Biochemist: Which surface does this minibinder cover? The target is a winged helix-turn-helix transcriptional regulator from Candidatus Methanofastidiosa.

Target: METRDENSVLTRTEMQIIKSLKLSFRTYDDLEKEGVGDSKTLNSAINALLSKRLMSQMIKENDLGYSTEYFLTPKGIEMSKILSLMRIYKFPDEGMTRMKLKILEFLDKEKKLEKITEFLDIEEAEVKRNLRVLVNTNLIKKEEDIYSITYPGGKFLSLFLK

Starting binder: MTEEEFQDFIVEAFMRAYSAGKITEEQMRSFLFAMAEPGADLFKTFEDYAKKLGYADGKEGYEDIKEKAKEYLEKAKRLQ

A model of the two together, with the target as the first chain:
């Protein structure tokens, strides 16, 4: 299911759910109709968001019985505002990974590709793939061979360091 | 009690009101967004919204929340 970077901190599906919940409370059926993934992927993302305290749930009685509604916690709302500054559709399925988060931490001051590669101690091609995702999603910026963190990148990082 | 635990507690109190039909989704969401503001004072935000929604001193449940708030605030002072 997940790629070699199994240590996802926030998958693309989780990000999509967060953005959906920014607009209103949703039932499972509401989320399913939005097409964020199959039932296994959706259930996994819901459980992950609950575990991360970005989302919560409640049982609400309606005319047809009982249903579970999902809503963003205050932390989840904070994340939703940050995600709105990003291009989340440019993430691969695994989304933000521990490797990408480690890169954001390392970019507290701007760095050249060479230093990032040395720090991560992995193949340069893999470093470039991670950096490309971070650039395309607006979490870092690239000027020639120098990388630096953006405002959204800094805010995203700070939320996970809390 | 941690800040997260206190936040969860007051969110649950408003969630119960919403589930019982005592407040609307819009009111619940307004509260949640206020809680999410950087630097928000959790207890002050709760007090402001509780008053708007008819929860006041002496009402069932409100005194429990005030007690939890005292515990949270005392712990926060010790960590400074």

Structural biologist: Its first two helices lie across a hydrophobic patch formed by target F25, M58, F71, P74 and I77, with target R53 and K81 at the rim. Every structure and binding effect we discuss is computed, not measured.

Biochemist: With the start as our working design, what do Y18->V and M28->S do?

Structural biologist: The design ranks far worse. Binder Y18 lies against target F25, M58 and K60 and hydrogen-bonds to E69, while valine reaches only M58. Serine also gives up most of methionine's contact with target F25, so both replacements seem too short.

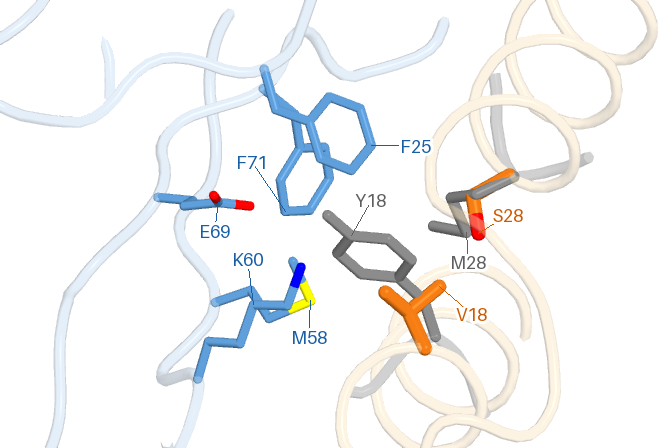
Y18->V and M28->S near target F25, M58, K60 and E69, with old side chains gray, new ones orange and target residues blue. These views use one predicted model apiece and draw its polar contacts as dashes; some don't hold up in repeat predictions, and the text doesn't count them.

Biochemist: And E4->W, Q7->W and E37->W?

Structural biologist: That ranks far worse too. Binder E4 and E37 form salt bridges with target R53 and K81, which tryptophan cannot do, and binder Q7 rests on target P74. The variant has no reliable placement.

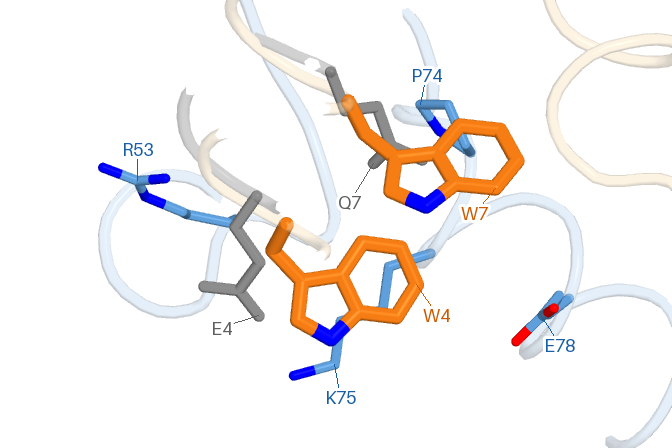
E4->W and Q7->W beside target R53 and P74.

Biochemist: What about V11->W, M15->F and R29->N?

Structural biologist: It ranks much worse, and its docking is uncertain. Binder V11 and M15 meet target F71, while binder R29 hydrogen-bonds to the target backbone at L21, K22 and L23. Asparagine probably lacks that reach, and the rings may crowd the patch.

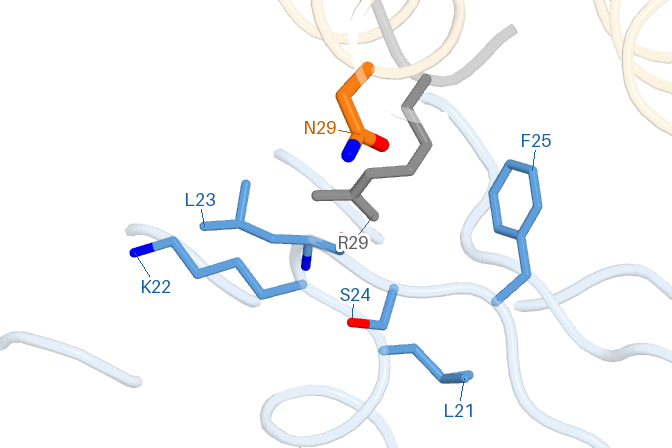
R29->N beside target L21 through F25.

Biochemist: D8->N, E25->D, R29->A and F33->I?

Structural biologist: Together they rank far worse, with no dependable pose. They remove the binder charge paired with target R53 and the arginine that holds the backbone, and shorten the side chains on target F25 and I77. Any of these could matter.

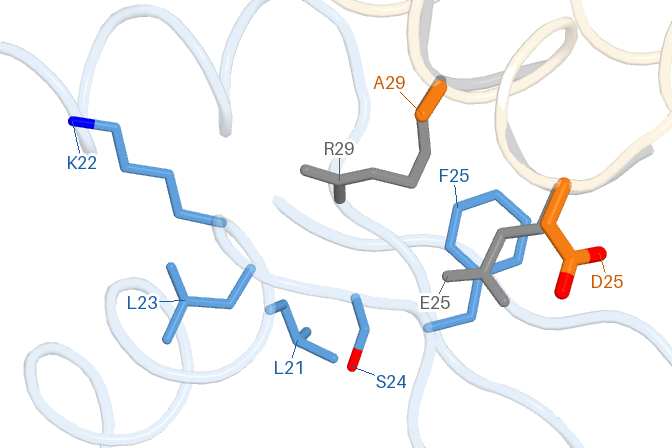
R29->A and E25->D laid onto the earlier design's pose, near target L21 through F25.

Biochemist: How do V11->W and M28->V fare?

Structural biologist: They rank far worse. Binder V11 sits against target F71 and P74, where tryptophan may not fit, and valine may fall short of target F25, which M28 touches. The new geometry is too uncertain to tell.

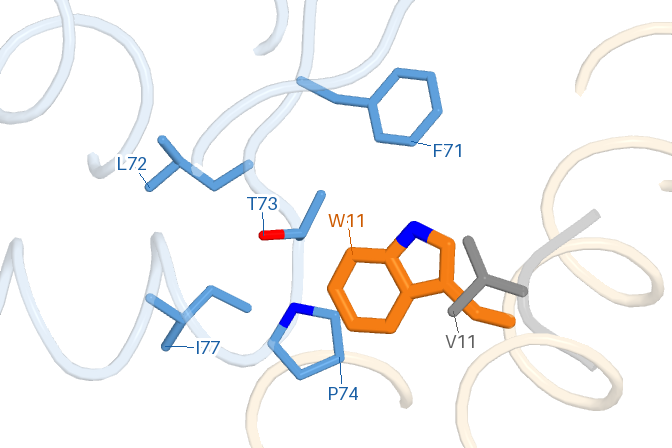
V11->W near target F71 and P74.

Biochemist: What happens with E4->S, M15->A and L32->H?

Structural biologist: The result ranks far worse. Serine loses the bridge to target R53, though alanine still touches target M58 and F71. Histidine trades leucine's packing on target F25 and P74 for a backbone hydrogen bond to L72, possibly a poor exchange on a greasy surface.

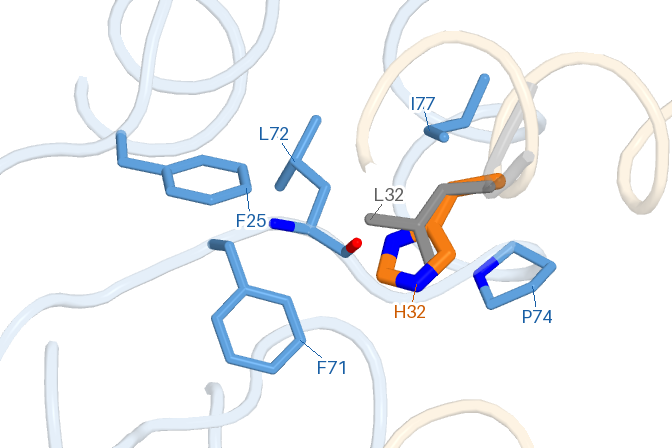
L32->H among target F25, F71, L72 and P74.

Biochemist: And Y18->E with L32->F?

Structural biologist: This pair ranks much worse and cannot be placed confidently. Glutamate lacks the ring that covers target F25 and M58, and phenylalanine may fit leucine's place on target F71 and P74 poorly.

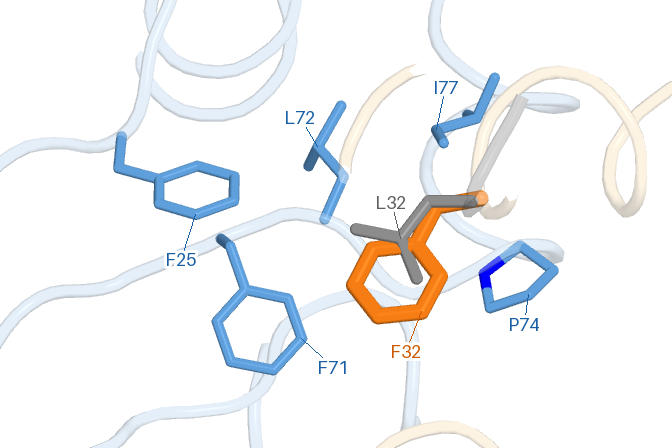
L32->F laid onto the earlier design's pose, near target F25, F71 and P74.

Biochemist: What about F14->L and T45->I?

Structural biologist: That ranks better and becomes the working design. Neither position, in helices 1 and 3, steadily touches the target. Binder M28 gains target M58 and F71, while binder L32 loses target F25 and binder F33 loses target K81. Repacking within the binder is a plausible cause.

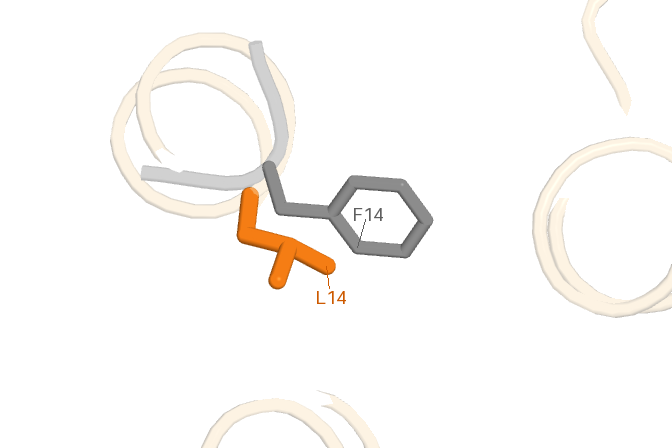
F14->L, with no target residue close enough to draw.

Biochemist: T2->S, E25->Q and D57->S?

Structural biologist: The ranking is about the same, so they are not kept. Glutamine retains glutamate's contacts with target F25 and adds a hydrogen bond to target S24, without evident gain. The two loop substitutions make no steady target contact.

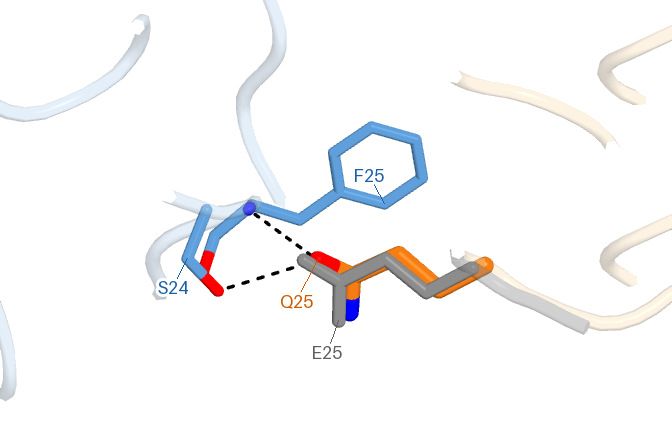
E25->Q beside target S24 and F25.

Biochemist: And E25->Q with Q7->S, E26->A and A56->D?

Structural biologist: It ranks roughly level, and the working design stands. The bond to target S24 appears again, while serine nearly lets go of target P74. Binder positions 26 and 56 stay off the interface.

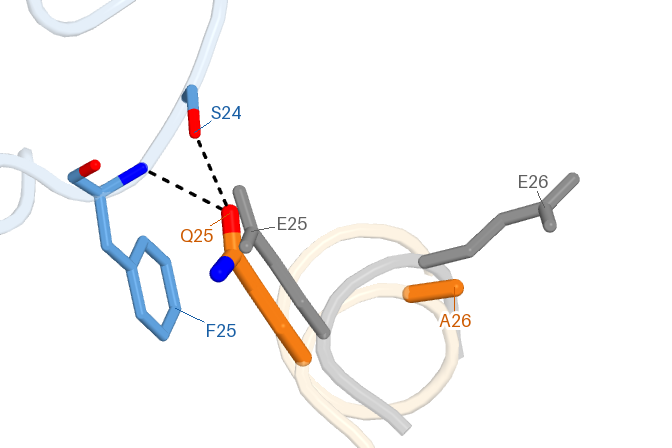
E25->Q and E26->A near target S24 and F25.

Biochemist: How about E4->S, D8->P, M28->L and E37->D?

Structural biologist: Those rank far worse. Proline removes binder D8's bridge to target R53 and may distort helix 1, and serine makes no steady contact. Leucine keeps target F25 but loses M58 and F71. Aspartate preserves the bridge to target K81.

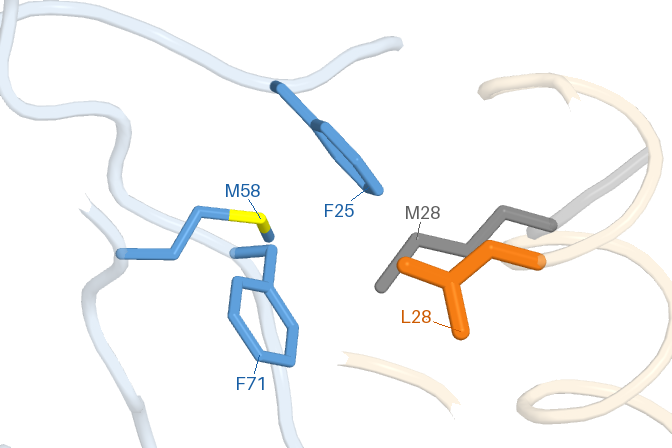
M28->L near target F25, M58 and F71.

Biochemist: What do M15->K, R16->W, E25->Q and Y49->L do?

Structural biologist: They rank better, and all four carry forward. Lysine packs against target M58 and F71 as methionine does, and adds a hydrogen bond to the target's Q57 backbone. Glutamine keeps the existing contacts, and binder positions 16 and 49 have no steady ones. A long chain with a polar tip may suit this spot, but lysine's share is not isolated.

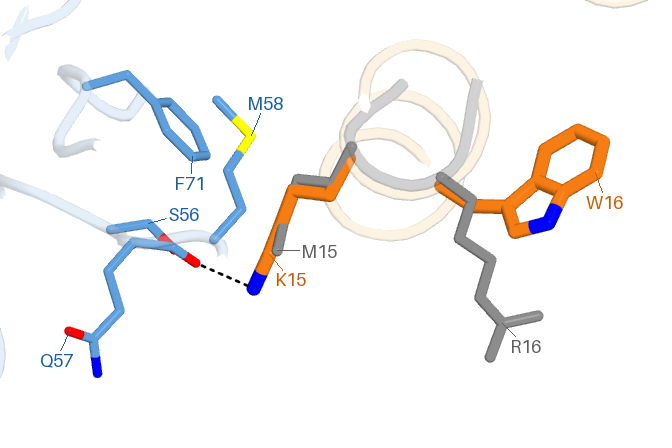
M15->K and R16->W near target Q57, M58 and F71.

Biochemist: And L14->F, K15->M, W16->R and Q25->E?

Structural biologist: These reversions rank worse. The bond to target Q57 disappears, and binder Q7 leaves target P74. That fits a role for binder K15, although the other reversions could contribute.

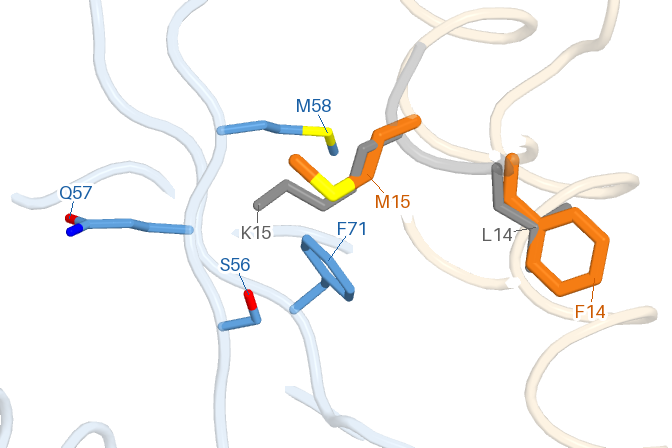
K15->M and L14->F near target Q57, M58 and F71.

Biochemist: E4->R with S19->M?

Structural biologist: The ranking hardly moves, and neither is kept. Arginine touches target R53 without the salt bridge and sits near the like charge of target K75. Methionine settles on target M58, which serine only grazes, so the effects may cancel.

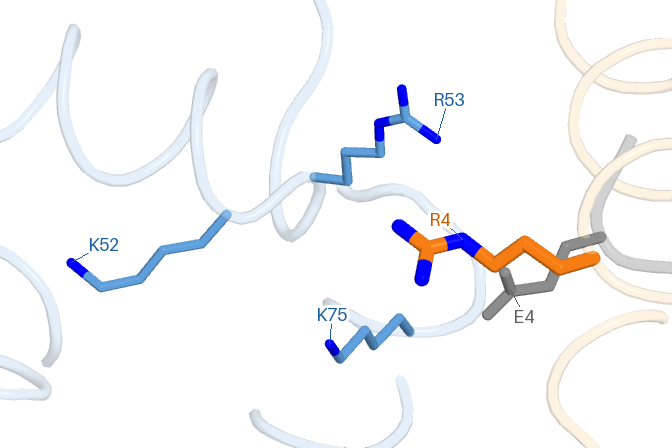
E4->R near target K52, R53 and K75.

Biochemist: What about Q7->M, D8->G and L32->M?

Structural biologist: This design ranks far worse, with no trustworthy pose. Glycine cannot bridge to target R53 and may loosen helix 1. The other substitutions both alter side chains resting on target P74.

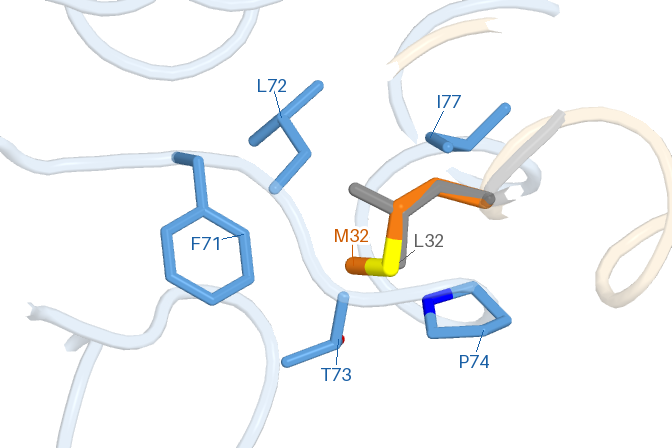
L32->M laid onto the earlier design's pose, near target F71 and P74.

Biochemist: And Y18->E, Q25->H, R29->K and F33->Y?

Structural biologist: It ranks worse. Glutamate swaps tyrosine's broad packing for a salt bridge to target K60, and histidine loses the backbone bond to target F25. Lysine holds the target backbone only at L23, while the new tyrosine picks up K22. The gains apparently do not cover the losses.

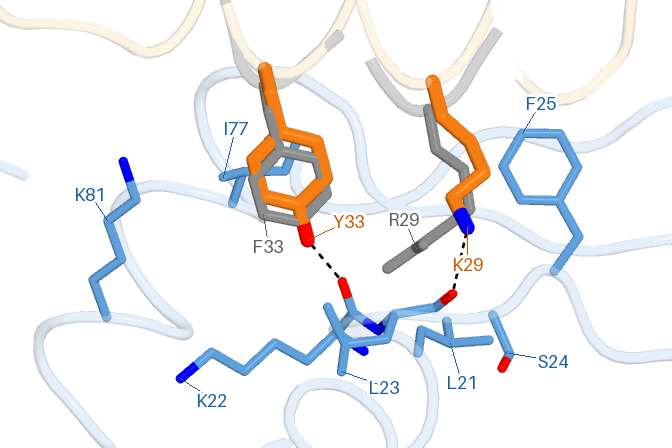
R29->K and F33->Y near target K22, L23, F25 and I77.

Biochemist: How do A20->S, K44->E and D57->S fare?

Structural biologist: They rank better, giving a new working design. None steadily contacts the target, but hydrogen bonds appear from binder K15, S19 and Q25 to target S56, the I59 backbone and S24, respectively. Binder R29 stops packing against target S24. The effect looks indirect, and the contacts do not reveal its source.

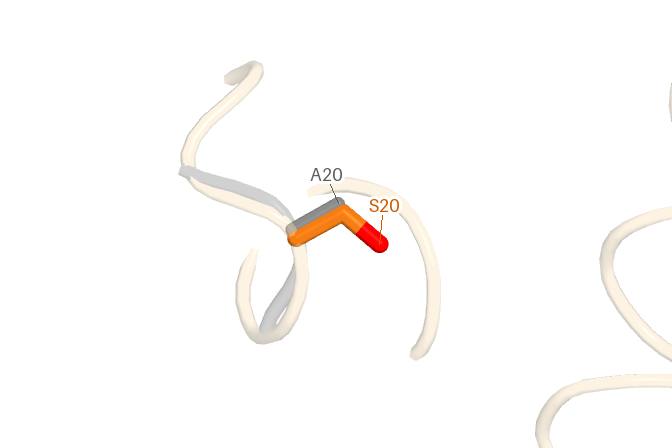
A20->S, with no target residue close enough to draw.

Biochemist: What about E4->D, Q7->I, R29->I and L32->F?

Structural biologist: That combination ranks far worse. Binder I29 still touches target L23 and F25 but loses arginine's backbone bonds, and binder D4 and I7 only brush target R53 and P74. Phenylalanine exchanges target F25 for I77, and binder V11 comes off target F71 and P74, perhaps displaced by the ring.

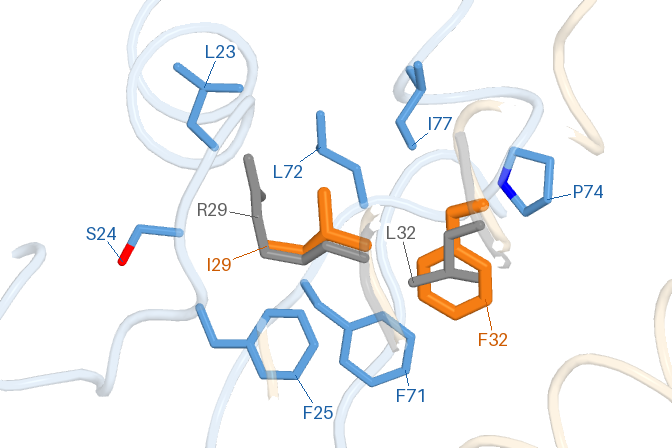
R29->I and L32->F near target L23, F25, F71 and P74.

Biochemist: Which design is best overall?

Structural biologist: The one carrying F14->L, M15->K, R16->W, A20->S, E25->Q, K44->E, T45->I, Y49->L and D57->S. It ranks far better than the start, and its interface is confidently predicted.

Final binder: MTEEEFQDFIVEALKWAYSSGKITQEQMRSFLFAMAEPGADLFEIFEDLAKKLGYASGKEGYEDIKEKAKEYLEKAKRLQ

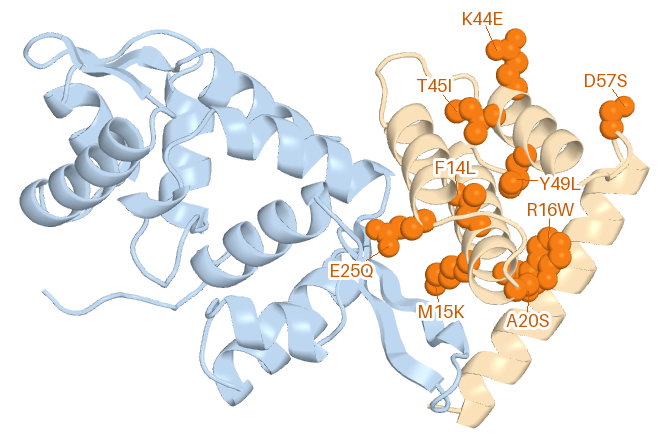
The final complex, with the target pale blue, the binder pale orange and side chains that differ from the start as orange spheres.

Biochemist: So what does this target want from a binder?

Structural biologist: The predictions favor closely fitted hydrophobic side chains, binder V11, Y18, M28 and L32, over target F25, M58, F71 and P74. Around them, they favor long polar side chains that reach the target backbone, namely binder R29 and probably K15. Glutamine or glutamate serves at binder position 25, and the acidic binder residues E4, D8 and E37 face target R53 and K81. Binder F33, M35 and A36 cover target P74 and I77, and helix 4 meets target I59 and Y66, though most of these positions go unvaried.

The substitutions come in groups, so individual effects remain inferences. Still, the predictions favor avoiding large rings at binder positions 11 and 32, shorter side chains at 18, 28 and 29, and proline or glycine at 8. Positions off the interface deserve attention too, since every improved design includes changes there.